Biochemist: A loop methionine, with an isoleucine beside it, stands out in this site on a DUF2097 domain-containing protein from Methanobacteriales.

The target is: MHIIQWKVISLKKENRIATCEELCRYIKEEVKPGDTVRLSLGRVYIPGKVVTNNAGVLQIKIDSDMIKGLTTIDVEKLKEYLIELEHECEGGVCLIEAVDE

The starting minibinder, 94 residues long, is: SQEERHRRELEEIKELAERAQEAESPEERKRLFSEFVEKAAEAVEDMPEEQAEKVAFYLIFFLSQPDPDEEVEERSREVYKKYKGRIREALRQQ

Modelled complex:
């Protein structure tokens, strides 16, 4: 009897380029509770697991020694500083870079 | 030493940030944030890059909070702009 091969769901890394406005909109619309994100604002990173997302006001469990526990972040206040988003969801990882036009 | 001074300053900044997060009243939070921002203004220019990065992390975190005091928010943006300029210059040299 030949082995039924398990379908391995591999993480697919997708790269996208967006404006800061489009990146902010992506966070508001596509980031779901349970997803893992890393916001890049130059040399500053905010990594964490999203608990809630109310139109870009995130409750997020930050994965950092600097800030512990559940906190709230308003992405709209960070929009002009956003350089990159790494978004882990079911099915893969998206990397979205913000550029000026 | 200068390294010892920077380490003490970083610890003071971290303690201010933590106290501000835990403050029970808006008045106490504003006072702690104001003190933090003024120390951060010196630190982002004076500290070694790795330490300044940690200070900038707290600064961005506070900028992202709902309902910040407008005066503290404006000052925080000025300080972060200085940090961005420093980083931009460092990247040009690579």
């Amino acid at each position: 009897m030949h082995i039924i091969q398990w379908k391995v769901i591999s993480l697919k890394k997708e790269n996208r380029i967006a404006t800061c406005e489009e990146l902010c909109r992506y966070i508001k619309e596509e980031v779901k509770p349970g997803d893992t994100v890393r916001l890049s604002l130059g040399r500053v990173y905010i990594p964490g697991k999203v608990v809630t997302n109310n139109a870009g006001v995130l409750q997020i469990k930050i994965d950092s020694d600097m800030i512990k526990g559940l906190t709230t972040i308003d992405v709209e206040k960070l929009k002009e500083y956003l350089i990159e988003l790494e978004h882990e969801c079911e099915g893969g990882v998206c990397l979205i870079e913000a550029v000026d036009e | 030493s200068q390294e010892e001074r920077h380490r003490r300053e970083l610890e003071e900044i971290k303690e201010l940030a933590e106290r501000a997060q835990e403050a029970e009243s808006p008045e106490e939070r504003k006072r702690l944030f104001s003190e933090f921002v003024e120390k951060a203004a010196e630190a982002v220019e004076d500290m070694p890059e790795e330490q300044a990065e940690k200070v900038a992390f707290y600064l961005i975190f506070f900028l992202s909070q709902p309902d910040p005091d407008e005066e503290v928010e404006e000052r925080s943006r000025e300080v972060y702009k200085k940090y961005k300029g420093r980083i931009r210059e460092a990247l040009r040299q690579q």

How do they meet?

Structural biologist: Every structure here is modelled, and every verdict on binding is a prediction drawn from those models, not a measurement. Binder helix 3 lies against that pair, target M66 and I67, and other hydrophobic side chains. Helix 4 reaches target R43, K77 and Y81.

Biochemist: Take binder mutations S64->N + Y80->L. S64 touches target I73 and L78 and shares a backbone hydrogen bond with D74; Y80 bonds to target L41's backbone and rests on Y81. Where does this mutant stand against the start?

Structural biologist: Far behind, as predicted. It has no reliable docked position, so I can't describe new contacts or separate the two mutations.

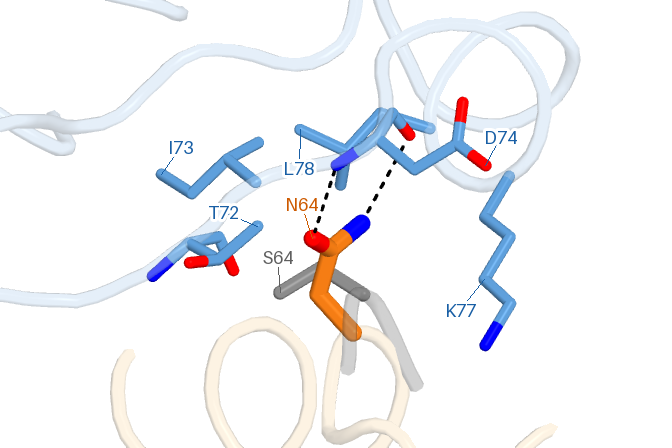
S64->N beside target T72, I73, D74, K77 and L78, with the old side chain gray, the new orange and target residues blue. Each close-up shows one of several predicted models, with close polar atoms joined by dashes; the text follows the consensus of the predictions, so the two can differ.

Biochemist: Judge E9->D, at a helix 1 position with no lasting target contact. Does binding drop?

Structural biologist: No, predicted binding holds steady. D9 also stays clear, which may explain the tolerance, although binder K84 leaves target Y81. The start remains the current lead.

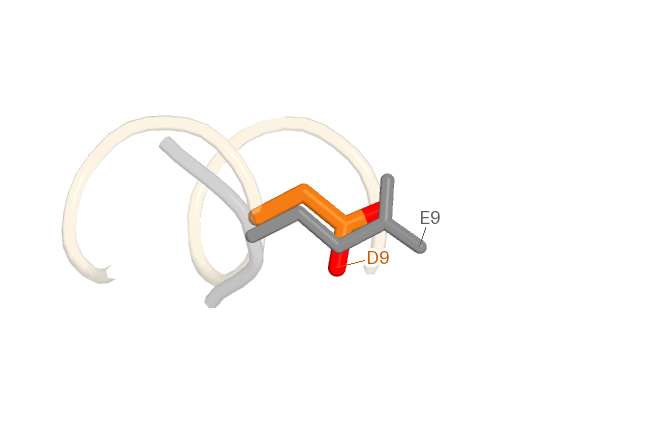
E9->D, with no target residue near enough to draw.

Biochemist: Binder P66, in the loop after helix 3, rests on target T72. Would P66->M be worth keeping?

Structural biologist: No, predicted binding declines sharply, and no dependable placement emerges. Proline's rigidity may shape this loop.

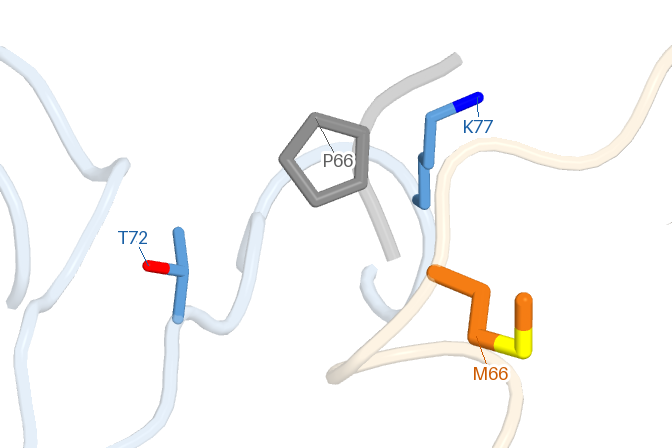
P66->M laid onto the earlier design's pose, beside target T72 and K77.

Biochemist: Binder E18, in helix 1, makes no consistent contact. Does E18->Q weaken the interaction?

Structural biologist: No, the modelled interaction tightens, making this the current lead. Q18 hydrogen-bonds to target K68's backbone, plausibly because an amide can donate a hydrogen bond where a carboxylate cannot. Binder F57 also gains target L41 and I46, though E49 loses its salt bridge to target R43.

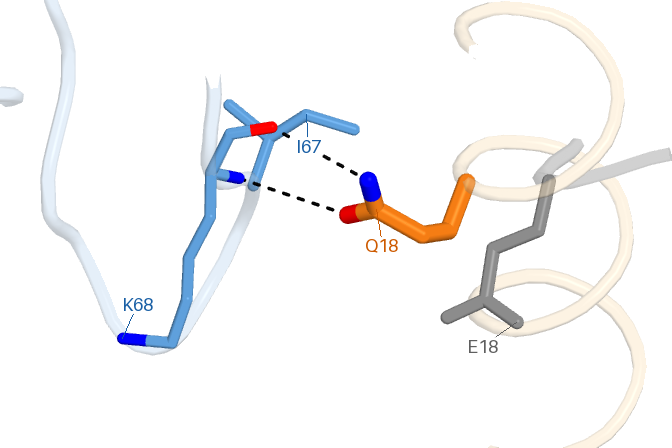
E18->Q beside target I67 and K68.

Biochemist: In helix 3, F61 contacts target L41, I67 and T71; binder loop residue P68 grazes target K77. What does F61->L + P68->Q do?

Structural biologist: It strengthens predicted binding, and both mutations join the current lead. L61 nestles against target I46, I62 and I67, while Q68 still only grazes target K77. Binder Q18 loses its hydrogen bond. Leucine may fit this aliphatic patch better, but its share isn't isolated.

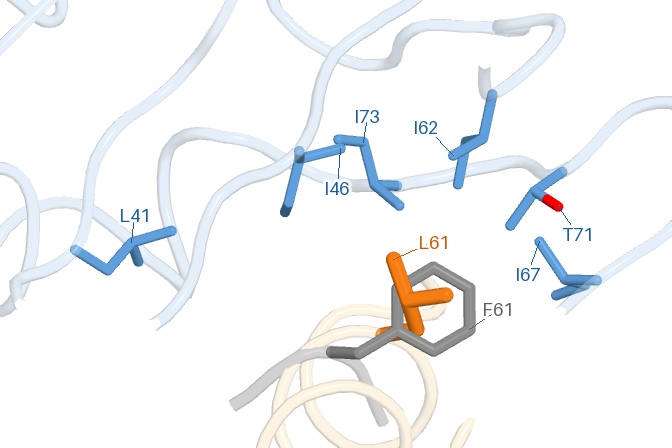
F61->L among target L41, I46, I62, I67, T71 and I73.

Biochemist: Binder K14, in helix 1, has no regular partner. Is K14->R stronger or weaker than the current lead?

Structural biologist: Weaker, by prediction. R14 merely brushes target D65 and M66, while binder F57 and L61 both lose target I62. That lost packing may be the cost.

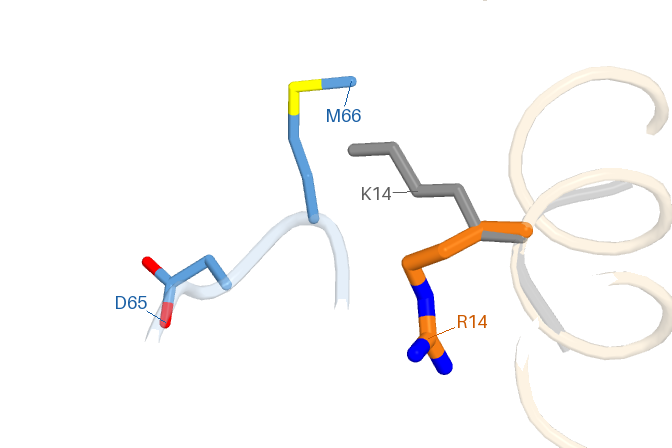
K14->R near target D65 and M66, with the old binder laid onto the new pose.

Biochemist: Helix 3's A56 skims target V44, and helix 4's E73 lies against target K77 in a salt bridge. Where does A56->G + E73->R stand?

Structural biologist: Behind the current lead in predicted binding. G56 still skims target V44, but R73 puts a positive charge beside target K77. Repulsion is a likely contributor, and glycine may also loosen the helix.

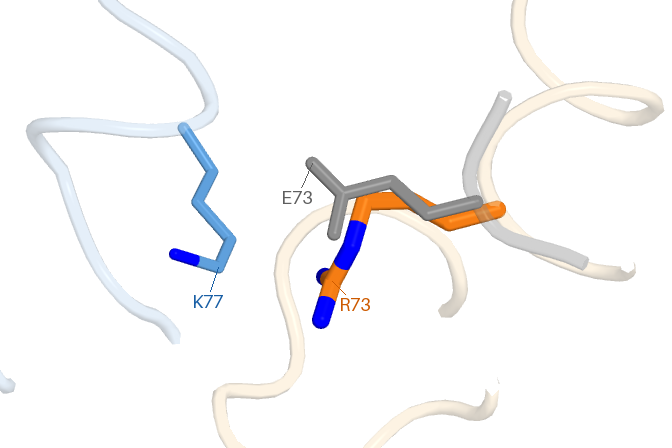
E73->R beside target K77.

Biochemist: Judge P66->E + I87->G. The proline meets target T72, and I87, in helix 4, leans on target R43. Does binding drop?

Structural biologist: Yes, computed binding drops steeply. E66 only brushes target K77, G87 scarcely reaches target R43, and binder E53 loses that arginine too. Both a looser loop and lost packing could contribute.

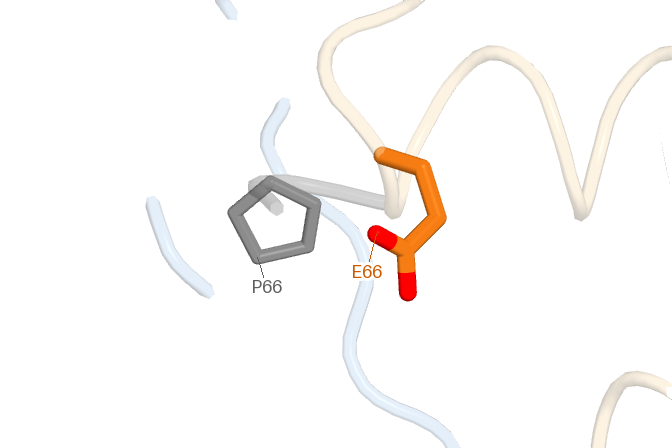
P66->E, with the old binder laid onto the new pose and no target residue near enough to draw.

Biochemist: Binder Q68 grazes target K77, while Y80 bonds to target L41 and touches V44 and Y81. Is Q68->N + Y80->G worth adopting?

Structural biologist: No, expected binding falls a long way. N68 has no lasting contact; G80 loses the bond and hardly meets target Y81. Removing the ring probably leaves a gap, though the mutations aren't separated.

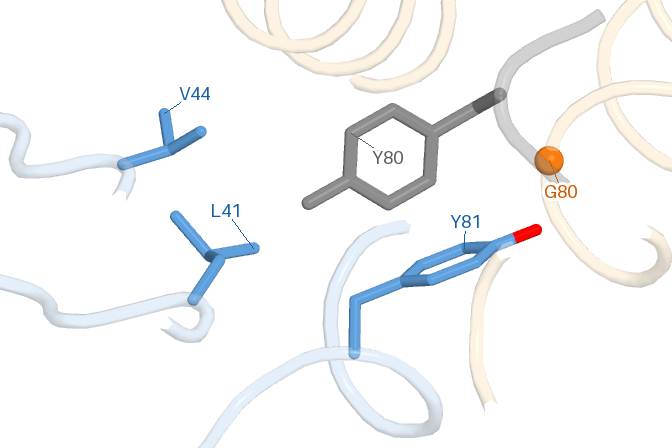
Y80->G beside target L41, V44 and Y81.

Biochemist: Does Y80->F, removing just the hydroxyl from that tyrosine, weaken the interaction?

Structural biologist: No, the predicted interaction is essentially unaffected. F80 keeps target Y81 without the L41 bond or V44 contact, suggesting the ring matters more than the hydroxyl. The current lead retains tyrosine.

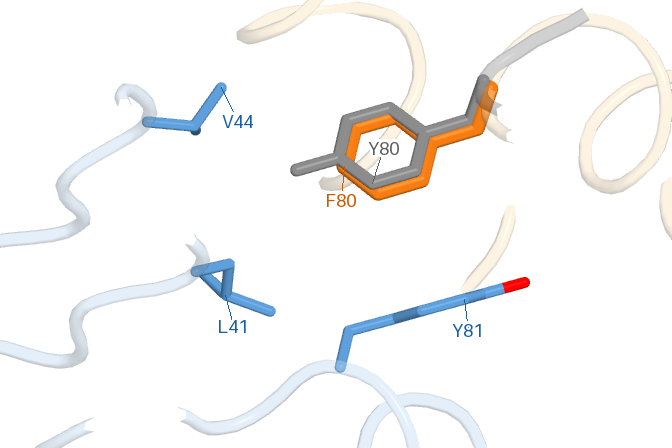
Y80->F beside target L41, V44 and Y81.

Biochemist: Binder S64, in helix 3, now touches target L78 and bonds to D74's backbone. What does S64->V do?

Structural biologist: It weakens modelled binding. V64 keeps both and adds target I73, K77 and Y81, but binder I60 loses target L78, and F57 and L61 lose target I62. The branched side chain may prop its neighbours away.

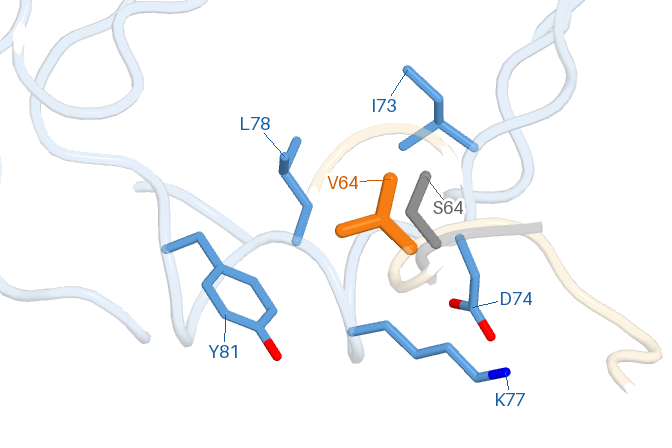
S64->V among target I73, D74, K77, L78 and Y81.

Biochemist: Helix 4's Y83 only lightly contacts target R43 and V44. Is Y83->M stronger or weaker?

Structural biologist: Much weaker, in the prediction. M83 has no stable contact, binder F57 loses target I62, and binder R77 loses its bond to target K77's backbone. The tyrosine's faint contacts don't explain so large a fall.

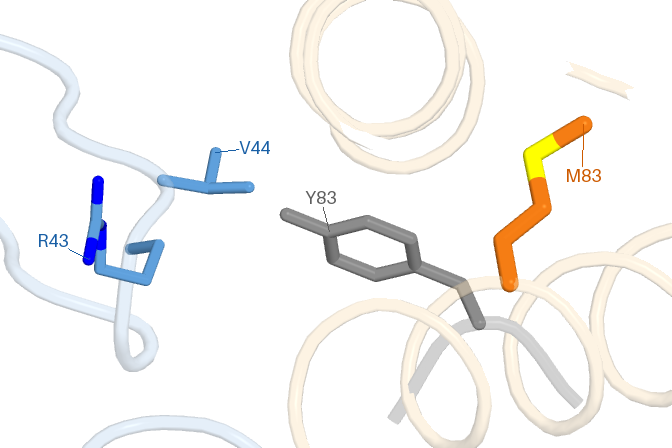
Y83->M beside target R43 and V44.

Biochemist: Helix 1's Q21 has no consistent partner, and binder loop residue Q65 bonds through its backbone to target K77. Where does Q21->H + Q65->D stand?

Structural biologist: Ahead in predicted binding, so it becomes the current lead. H21 lies against target I67 and T71 and hydrogen-bonds to the backbones of K68 and L70. Binder Q18 regains target K68, and binder D65 keeps the existing bond. Histidine's grip on that loop seems the likelier cause, though neither mutation appears alone.

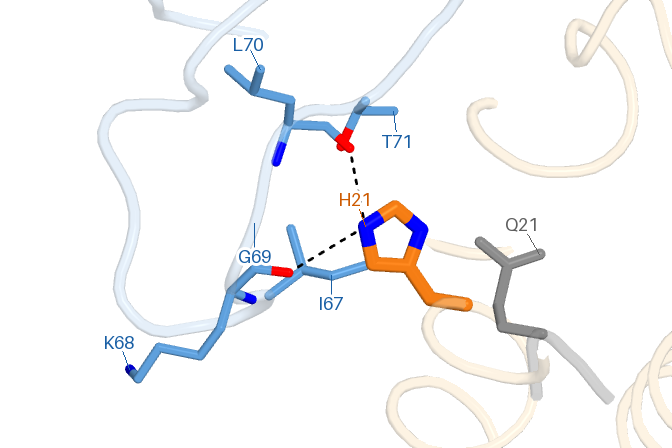
Q21->H beside target I67, K68, G69, L70 and T71.

Biochemist: Judge F62->I, in helix 3, where phenylalanine just reaches target I67. Does binding drop?

Structural biologist: No, computed binding holds steady. The isoleucine has no lasting contact, and binder L61 loses target I46. The position looks peripheral, and the current lead keeps F62.

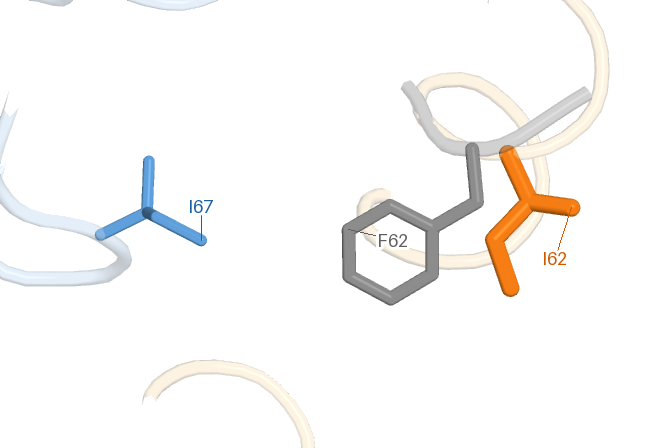
F62->I near target I67.

Biochemist: Binder Q18 touches and bonds to target K68; helix 3's Y58 covers target M66 and I67 and bonds to M66's backbone. Would Q18->E + Y58->Q be worth keeping?

Structural biologist: No, predicted binding declines greatly. E18 disengages, Q58 only grazes target M66, and binder H21 loses both hydrogen bonds. The hold on this target loop seems to unravel, and either mutation could contribute.

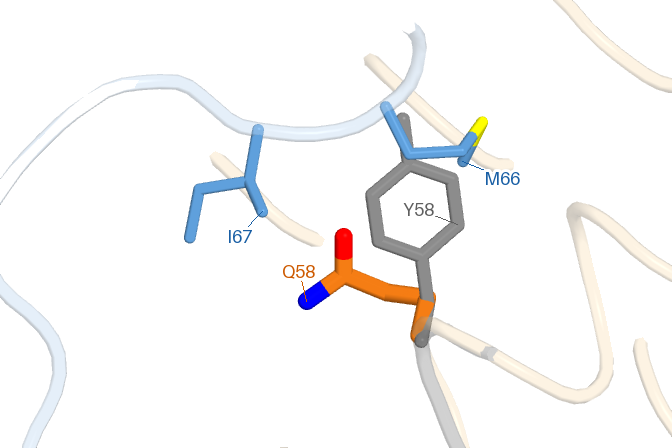
Y58->Q beside target M66 and I67.

Biochemist: In helix 4, E73 lies against and pairs with target K77, and K84 rests on target Y81. Does E73->D + K84->E weaken the interaction?

Structural biologist: Yes, it weakens the modelled interaction. D73 keeps the salt bridge without the packing, E84 loses contact, and binder E49 and E53 leave target R43. Keeping the charge pair apparently isn't enough, though the blame can't be divided.

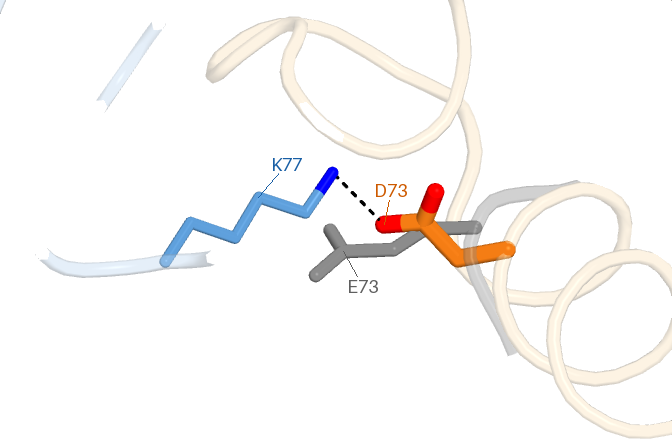
E73->D beside target K77.

Biochemist: Helix 3's I60 contacts target L41, V44 and L78; helix 4's R77 hydrogen-bonds to target Y81 and K77's backbone. What does I60->V + R77->Y do?

Structural biologist: It weakens predicted binding. V60 keeps the same partners, and Y77 keeps the backbone bond but trades the bond to target Y81 for packing. That trade, or valine's smaller volume, may be responsible.

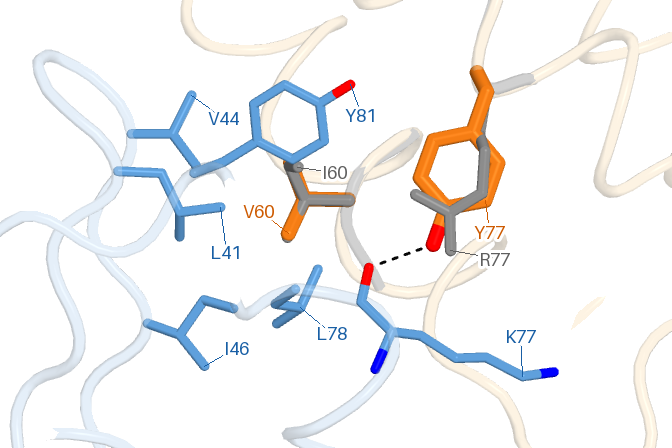
I60->V + R77->Y among target L41, V44, I46, K77, L78 and Y81.

Biochemist: Helix 3's F57 spans target V44, I62, M66 and I67, while binder F62 grazes target I67. Is F57->M + F62->I stronger or weaker?

Structural biologist: Weaker, as computed. M57 retains only target V44 and I62, and binder Y58 loses its bond to target M66. Since F62->I alone is about neutral, losing F57's broad ring is the probable cause.

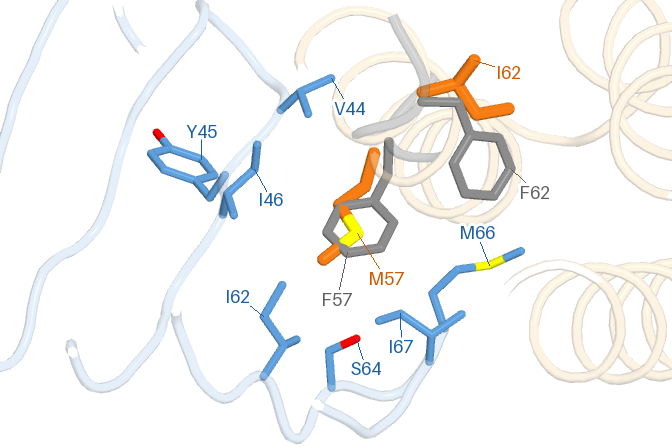
F57->M + F62->I among target V44, Y45, I46, I62, S64, M66 and I67.

Biochemist: Helix 3's E53 lies along target R43, and E73 has its packing and salt bridge with target K77. Where does E53->M + E73->I stand?

Structural biologist: Far behind the current lead, by prediction. M53 still meets target R43, but I73 hardly reaches target K77, and binder D65 and R77 lose their bonds to that lysine. Removing acids beside two basic residues plausibly hurts, though neither mutation is isolated.

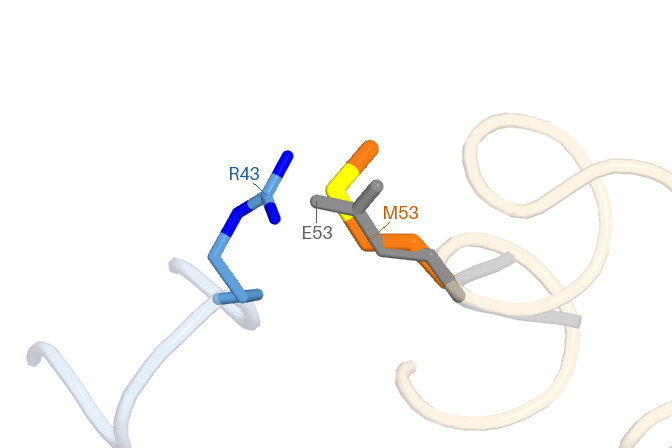
E53->M beside target R43.

Biochemist: Which design comes out best overall?

Structural biologist: The one carrying E18->Q + Q21->H + F61->L + Q65->D + P68->Q. It is predicted to bind far better than the start, with a confidently modelled interface.

Its sequence is: SQEERHRRELEEIKELAQRAHEAESPEERKRLFSEFVEKAAEAVEDMPEEQAEKVAFYLILFLSDPDQDEEVEERSREVYKKYKGRIREALRQQ

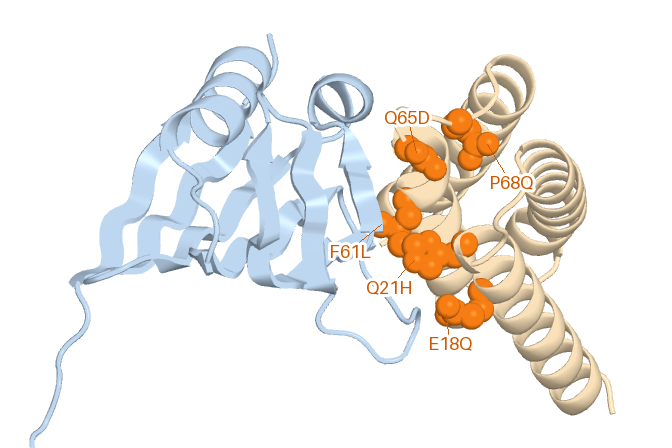
The final complex, with the target pale blue, the binder pale orange and side chains differing from the start as orange spheres.

Biochemist: So what does this target want from a binder?

Structural biologist: The predictions favor a closely fitted hydrophobic face on helix 3: aromatic F57 and Y58 against target M66 and I67, aliphatic I60 and L61 on the neighbouring patch, and a small serine at 64. From helix 1, they favor hydrogen-bond donors, Q18 and H21, facing the target backbone at K68 and L70.

Beyond helix 3, they favor proline at binder position 66, glutamate at 73 opposite target K77, and arginine at 77 and an aromatic ring at 80 beside target Y81. Binder E49, E53 and I87 surround target R43. Several of these preferences rest on paired mutations, so they are less certain.

The predictions argue against replacing binder P66 or Y83, putting glycine in the contacting helices, removing or reversing the charge at 73, or adding bulk at 64, where extra local contacts come with lost packing nearby.